# Mutating a nanobody against MobB

The target was molybdopterin-guanine dinucleotide biosynthesis protein B (MobB) from Bacillaceae.

Target sequence: MTKVIQVVGYKNTGKTTMMEWFVNYFIQKGYRVGTIKHDGHEFEMDHEDTDTWRHTKAGAHVTAISSRQKSAIVKQQPMSLEEMIQQMDQDVDLIFVEGFKKADFPKIVMLKERQELSFLQSLTNVVACITWFSDCLWEGETFSIEEKQKVCYFLNKNVIQKGGH

Starting nanobody, numbered sequentially rather than by an antibody scheme: EVQLVESGGGLVQAGGSLRLSCAASGSTSFDGRLRWYRQAPGKQRELVASIDSLGRTAYVDSVKGRFTISRDNAENTLYLQMNSLKPEDTAVYYCWDRDLSLPNGQYWGQGTQVTVSS

Predicted complex (target, then binder):
């Protein structure tokens, strides 16, 4: 059963860096790892002027490419978080999600300033927060931004393996 | 097995000082976040101070400037220096250790009584 962990927080709180640490750590533990990112803006995964870029610009609703080592499918329609997870769950053991703050999966919350502690009240299923500041008295699990290895260890032992016995 | 043992409590007059210690025995590394809690008679247990693995500290407002949490990683010991004690600081003080090597690994000491007389 594929496990899903979210990383949420305001801009510039270190979400992407933390995502990189999680992916790297769990790959080294032997997990197959996927990632999902919420982007509120237009994005481009393809290089300008490639053949597939040209297919898309000509109006293709779905464009696919395959090579010896990788493949990609790009759809010109939105996909829900649950749909993306379902498409990935046969290929991976873990999925780390950057964003989608209103979803109800276990969350690591990045906090840069003390005033952002109120953000925790708007979230569900918070398993830990990671802070840039030192005077955090939130009684849930708390780590410093400088404790990335300990956060990974915590996730492995307390969130990912907890349900697996 | 892990046991946390607090010491240094006692009776002290208002304005006095006490230093609490918490020592771990057993296999814990004592390397994660550590906290002091207290529970006054008839009240819920409350967080007093926290110190992370990097030595960064946090305090509740009622003790800021009077209490200092510290740790000695070489001796696996947690301290709480309590200065300018007030009668409202009277409580049983507990140390708390988060052991990240175990699922839900956290340990509480049995507590040490601090009584501040007016």
């Amino acid at each position: 059963m594929t496990k899903v962990i979210q990383v949420v927080g305001y801009k510039n709180t270190g979400k992407t860096t933390m995502m990189e640490w999680f992916v790297n750590y769990f790959i080294q533990k032997g997990y197959r790892v996927g990632t999902i990112k919420h982007d509120g803006h237009e994005f481009e995964m393809d290089h300008e002027d490639t053949d597939t870029w040209r297919h898309t610009k000509a109006g293709a609703h779905v464009t696919a490419i395959s090579s010896r080592q990788k493949s990609a499918i790009v759809k010109q329609q939105p996909m829900s978080l649950e749909e993306m997870i379902q498409q990935m769950d046969q290929d991976v053991d873990l999925i780390f999600v950057e964003g989608f703050k209103k979803a109800d999966f276990p969350k690591i919350v990045m906090l840069k300033e003390r005033q952002e502690l109120s953000f925790l009240q708007s979230l569900t299923n918070v398993v830990a927060c990671i802070t840039w500041f030192s005077d955090c008295l939130w009684e849930g699990e708390t780590f410093s931004i400088e404790e990335k290895q300990k956060v990974c260890y915590f996730l492995n032992k307390n969130v990912i393996q907890k349900g697996g016995h | 097995e892990v046991q946390l043992v607090e010491s240094g409590g006692g009776l002290v007059q208002a304005g006095g000082s006490l230093r609490l210690s918490c020592a771990a025995s057993g296999s814990t590394s004592f390397d994660g976040r550590l906290r002091w809690y207290r529970q006054a008679p008839g009240k819920q247990r409350e967080l007093v101070a926290s110190i992370d693995s990097l030595g960064r500290t946090a305090y509740v407002d009622s003790v800021k400037g009077r209490f200092t949490i510290s740790r000695d990683n070489a001796e696996n010991t947690l301290y709480l220096q309590m200065n300018s004690l007030k009668p409202e600081d009277t409580a049983v003080y507990y140390c708390w250790d988060r052991d990240l090597s175990l699922p839900n690994g956290q340990y509480w000491g049995q507590g040490t009584q601090v009584t501040v007389s007016s």

All structures and binding effects here were predicted, and none were measured.

## Trial 1

The starting nanobody was the first baseline. The mutations were D to N at position 31, which formed a salt bridge with target K150, and L to S at 100, which nestled against target F143, K150, Y153 and F154. Next to the baseline, the variant was predicted to bind far worse. No reliable complex emerged. Losing the charge pair, the hydrophobic side chain, or both could explain this.

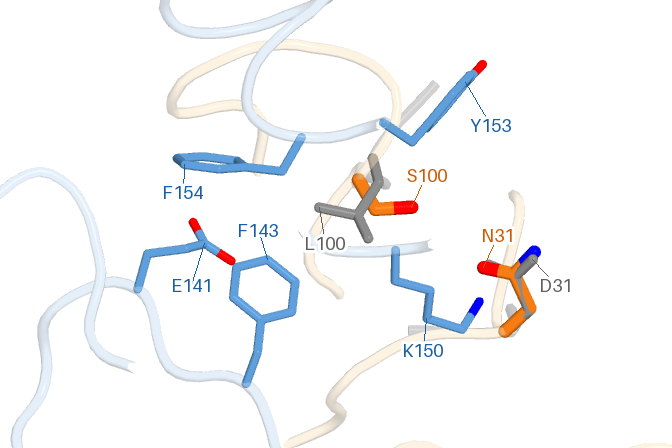
L to S at 100 and D to N at 31 are overlaid on the baseline pose near target F143, K150, Y153 and F154, with old side chains gray, new ones orange and target residues blue. In every panel, a dashed line is a polar contact in that particular model; the discussion ignores those that don't recur across predictions.

## Trial 2

The mutations were L to R at position 54, R to S at 98, S to L at 101 and L to P at 102. Binder L54 lay against target E146 and E147, R98 bridged target E141 and N158, and the others were peripheral. Predicted affinity turned out far lower, and the binder's placement was uncertain. Arginine might suit the glutamates, but serine at 98 could not keep a salt bridge, and proline may have distorted CDR3.

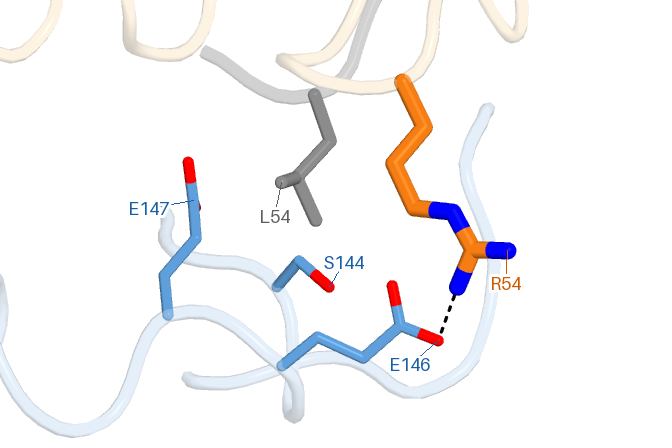
L to R at 54 is shown with target S144, E146 and E147.

## Trial 3

This trial changed R to D at position 35, T to N at 57, A to Y at 58 and L to W at 102. Binder R35 hydrogen-bonded to the backbone of target E139 and G140, A58 sat against target D135 and L137, and the others made glancing contact. The predicted consequence was that binding worsened greatly, without a dependable pose. Aspartate plausibly repelled the acidic loop, and the large rings may have added crowding.

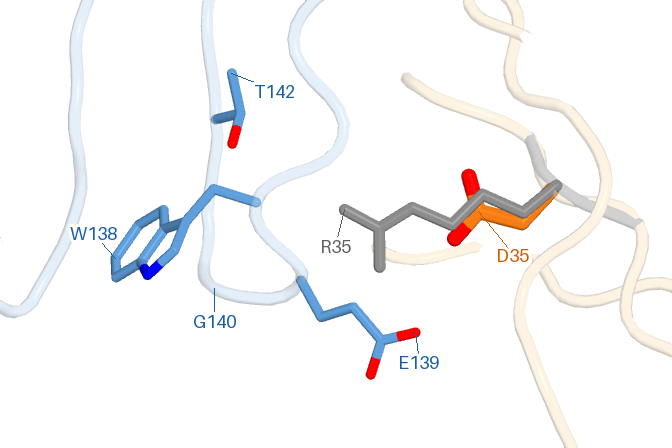
R to D at 35 is overlaid on the baseline pose beside target W138, E139, G140 and T142.

## Trial 4

The mutations were R to Y at position 33, R to K at 56, L to Y at 100 and S to E at 101. Binder R33 and R56 hydrogen-bonded to the target backbone at T142 and F133, respectively, L100 occupied the aromatic patch, and S101 grazed target Y153 and K157. In short, predicted binding was far worse. The complex was poorly defined. Tyrosine may have been too bulky at 100, though either lost arginine could also have mattered.

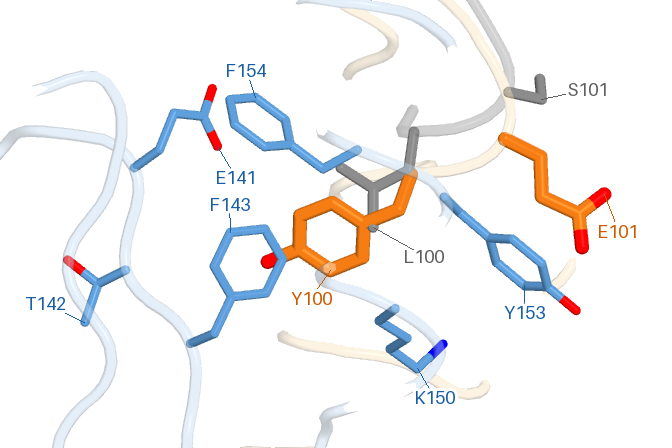
L to Y at 100 and S to E at 101 are shown with target F143, K150, Y153 and F154.

## Trial 5

This variant carried S to R at position 53, R to F at 56, Y to I at 59 and L to G at 100. Binder S53 and R56 hydrogen-bonded to target E147 and S144, respectively, Y59 brushed target L137, and L100 met the aromatic patch. Its computed affinity was far lower than the baseline's, with no convincing pose. Phenylalanine has no side-chain donor and glycine offers almost no hydrophobic surface, so both were plausible liabilities.

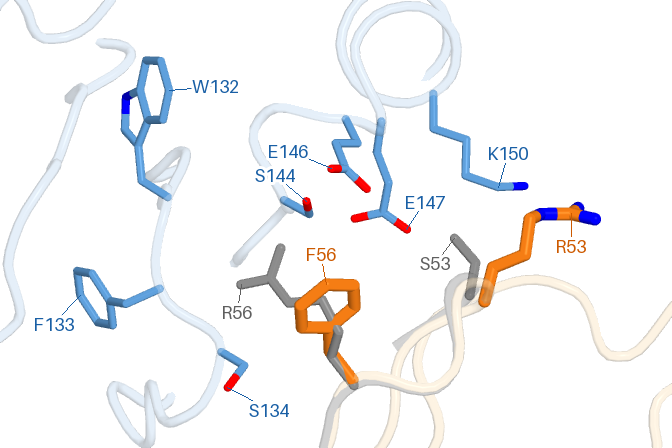
R to F at 56 and S to R at 53 are overlaid on the baseline pose near target F133, S144, E147 and K150.

## Trial 6

The mutations were R to V at position 35, L to F at 54, R to I at 98 and P to R at 103. The binder's arginines engaged target E139 to E141, L54 met target E146 and E147, and P103 skimmed target K157 and N158. Next to the baseline, modelled binding was far worse. The binder found no settled position, perhaps because hydrocarbon side chains could neither complement the acidic loop nor donate hydrogen bonds.

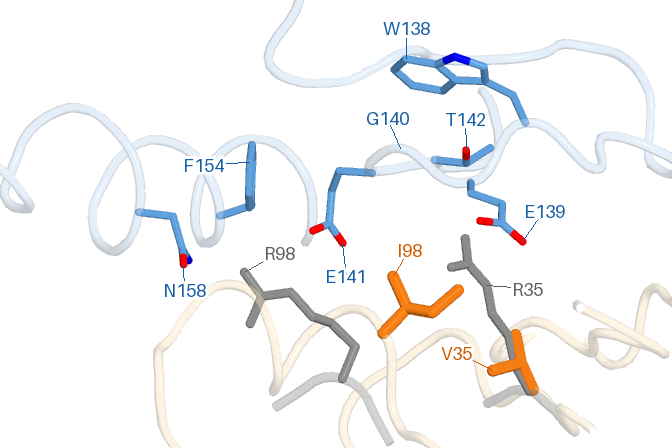
R to I at 98 and R to V at 35 are overlaid on the baseline pose near target E139, G140, E141 and N158.

## Trial 7

This trial changed R to Q at position 33, S to G at 53, L to N at 54 and S to V at 101. The first three old residues held target T142, E146, E147 and K150 between them, while binder S101 was peripheral. Predicted affinity came out far lower, with the docking unresolved. Shortening three contacting side chains may have left too little grip, and glycine necessarily lacked the serine hydroxyl.

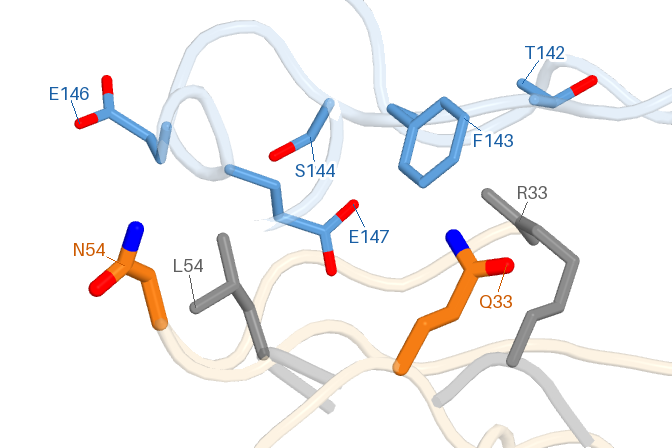
L to N at 54 and R to Q at 33 are shown with target T142, E146 and E147.

## Trial 8

The mutations were D to Y at position 31, the partner of target K150, and S to P at 101, at the edge of target Y153 and K157. Their predicted consequence was much weaker binding, without a trustworthy complex. As in trial 1, position 31 lost its charge, suggesting that the salt bridge mattered, although proline's backbone restriction was another possible cause.

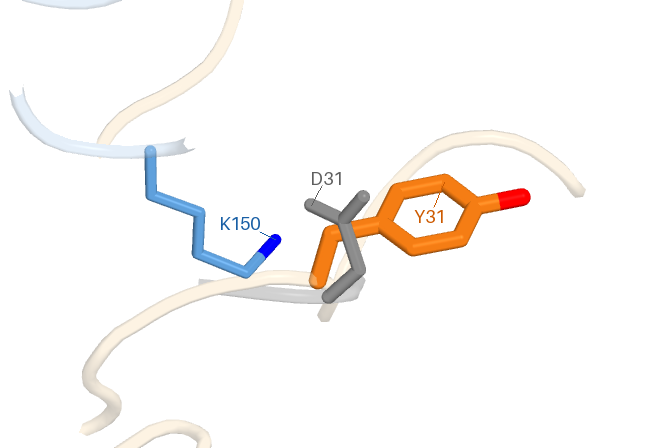
D to Y at 31 is overlaid on the baseline pose beside target K150.

## Trial 9

The mutations were L to I at position 100, in the target's aromatic patch, and L to I at 102, which just reached target N158. In short, predicted binding was far better, and this variant became the baseline.

Binder I100 kept its contacts with target F143, K150, Y153 and F154 and added a backbone hydrogen bond to N158, while I102 stayed peripheral. Binder P103 gained contact with target K162, and S53 lost its contact with target K150. Isoleucine is as large as leucine but branches nearer the backbone, which may have steadied CDR3 in a better fit. Neither mutation was tested alone.

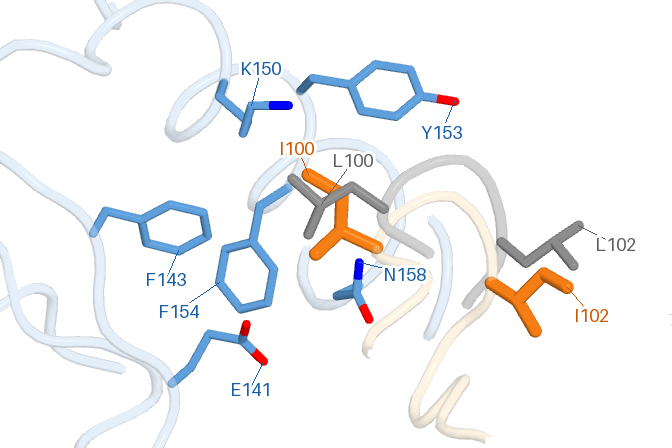
L to I at 100 and 102 is shown with target F143, K150, Y153, F154 and N158.

## Trial 10

This variant carried R to K at position 56, T to K at 57, A to G at 58 and I to K at 102. Binder R56 touched target S134 and hydrogen-bonded to S144, A58 rested on target D135 and L137, and the others were marginal. Its computed affinity was lower than the baseline's.

Binder K56 traded the S144 bond for a salt bridge with target E146. New hydrogen bonds linked binder K57, D52 and S53 to target S134, S144 and E147, respectively. However, binder G58 lost the snug contact with target D135 and L137, and N104 lost its backbone bond to target N158. The polar gains apparently did not cover these losses.

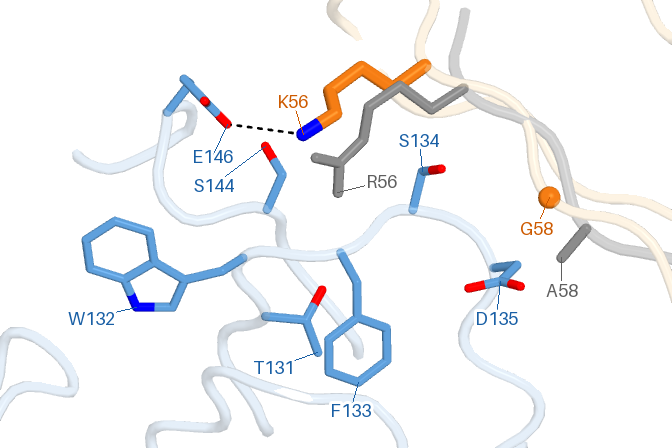
R to K at 56 and A to G at 58 are shown with target S134, D135, S144 and E146.

## Trial 11

The mutations were D to K at position 52, which lay near the like-charged target E147, and R to K at 98, which bridged target E141 and N158. Next to the baseline, the variant was predicted to bind far worse, with no credible pose. Charge alone did not explain this, since one mutation should have relieved repulsion and the other stayed positive. Lysine may have fitted poorly at 52 or lacked arginine's reach and forked hydrogen-bonding group at 98.

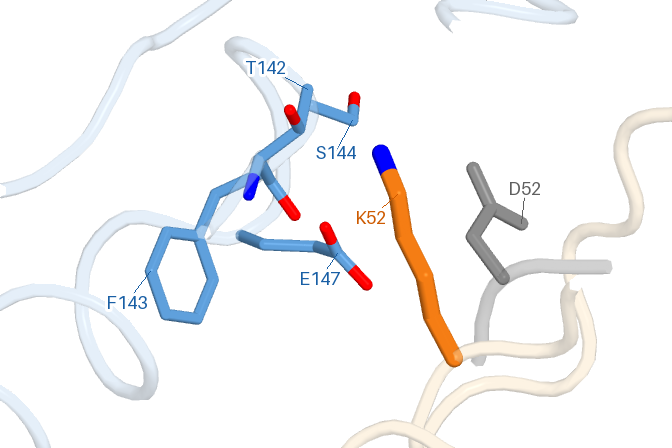
D to K at 52 is shown with target T142, F143, S144 and E147.

## Trial 12

This trial changed R to K at position 56, beside target S134 and S144, and I back to L at 102, near target N158. Predicted affinity turned out far lower, and the pose was unreliable. K56 had been compatible with a defined complex in trial 10, and L102 in the starting design, so the contacts did not explain the size of this drop.

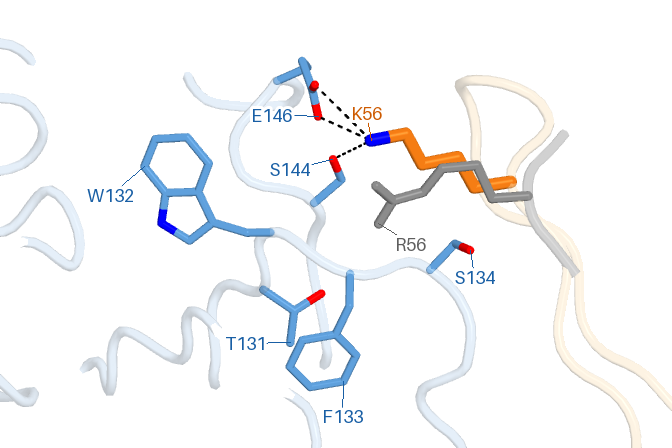
R to K at 56 is shown with target F133, S134, S144 and E146.

## Trial 13

The mutations were S to F at position 29, T to G at 57, I back to L at 100 and S to R at 101. Binder S29 had no lasting contact, T57 grazed target S134 and D135, I100 filled the aromatic patch, and S101 now leaned on target Y153. The predicted consequence was that binding worsened greatly.

Binder F29 gained no steady contact, G57 skimmed target S134, and R101 kept Y153. Binder L100 lost target F154 and the N158 backbone bond, while L54 and P103 lost target E147 and K162, respectively. This partly reversed trial 9, supporting a role for I100 without isolating it.

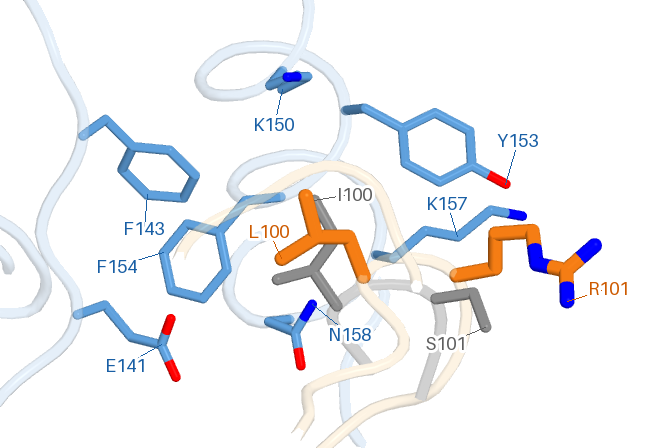
I to L at 100 and S to R at 101 are shown with target F143, Y153, F154 and N158.

## Trial 14

This variant carried R to Q at position 33, Y to H at 59, R to F at 98 and I to F at 102. Binder R33 held target T142, R98 held target E141 and N158, and the others touched only lightly. In short, modelled binding was far worse, and no clear complex formed. Removing two hydrogen-bonding cations from an acidic surface was a likely cause.

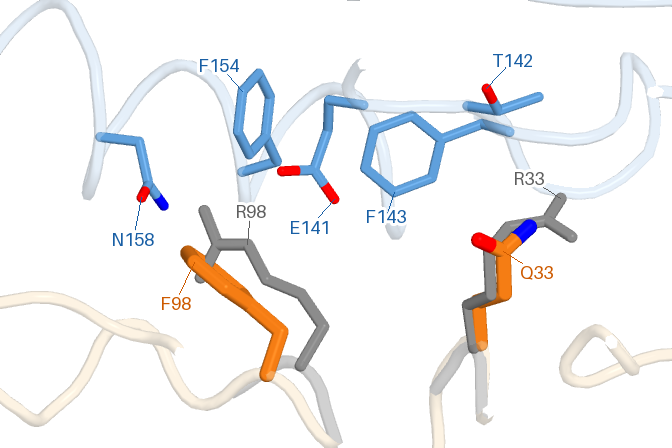
R to F at 98 and R to Q at 33 are overlaid on the baseline pose near target E141, T142 and N158.

## Trial 15

The mutations were R to Y at position 56, T to H at 57, A to R at 58 and R to M at 98. Binder positions 56 to 58 lined target S134, D135 and L137, while R98 paired with target E141. Computed affinity was far lower than the baseline's, with the binder's position in doubt. Methionine could not keep the salt bridge, and arginine may have overfilled alanine's space.

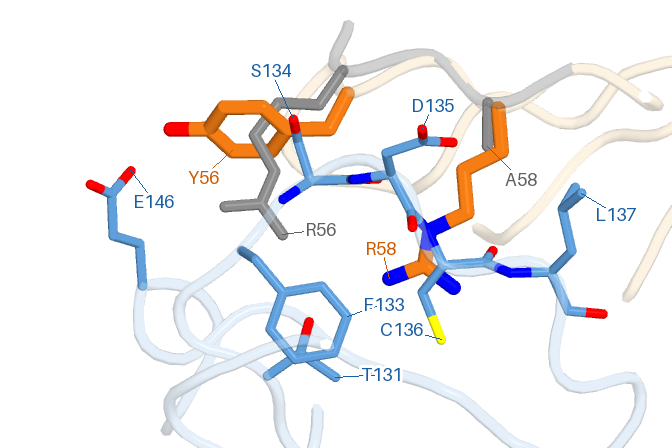
R to Y at 56 and A to R at 58 are overlaid on the baseline pose near target S134, D135, L137 and E146.

## Trial 16

The mutations were T to G at position 57, Y to H at 59, S to H at 101 and Q to K at 106. Binder T57 and Y59 brushed the target loop around D135, S101 touched target Y153, and Q106 had no lasting contact. Next to the baseline, the variant was predicted to bind better, and it became the new baseline.

Binder K106 formed a salt bridge with target E141, H101 kept Y153, and G57 and H59 remained marginal. New hydrogen bonds joined binder D31, R35 and Y37 to target K150, W138 and E139, respectively. Adding a cation beside the acidic loop while sparing the main contacts plausibly helped, though no mutation was isolated.

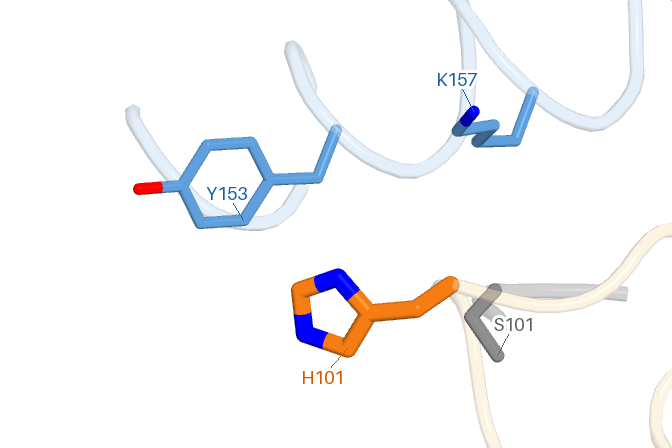
S to H at 101 is shown with target Y153 and K157.

## What the target wants

The best design came from trial 16 and carried G57, H59, I100, H101, I102 and K106. It had a confidently modelled interface and was predicted to bind far better than the start.

Final sequence: EVQLVESGGGLVQAGGSLRLSCAASGSTSFDGRLRWYRQAPGKQRELVASIDSLGRGAHVDSVKGRFTISRDNAENTLYLQMNSLKPEDTAVYYCWDRDIHIPNGKYWGQGTQVTVSS

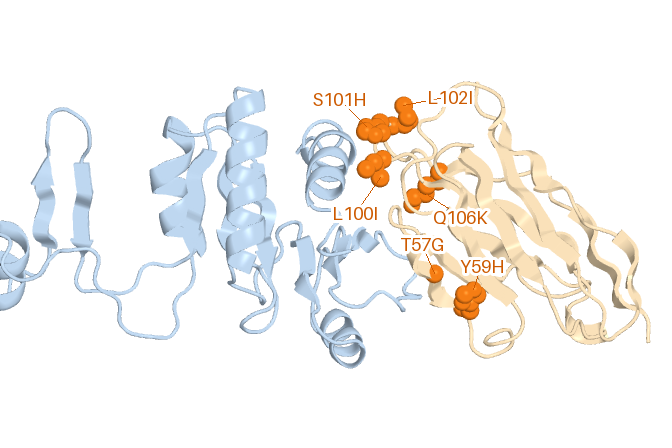
The final complex is shown with the target pale blue, the binder pale orange and the mutated side chains as orange spheres.

Because mutations always came in groups, preferences at single positions remained inferences. The predictions favored a medium-sized, branched hydrophobic residue at binder position 100, ideally isoleucine, against target F143, K150, Y153 and F154, with isoleucine also at 102. They favored cationic hydrogen-bond donors along target W138 to T142: arginines at binder positions 33, 35 and 98, joined by lysine at 106. Elsewhere, they favored keeping binder D31 opposite target K150, S53 and L54 beside target E147, R56 near target S144, and the small A58 against target L137.

The predictions argued against replacing the interface arginines, even with lysine, neutralizing position 31, or putting a tiny or aromatic residue at 100. The favored designs preserved the chemistry of these central contacts, refined the hydrophobic fit and added a complementary charge at the rim.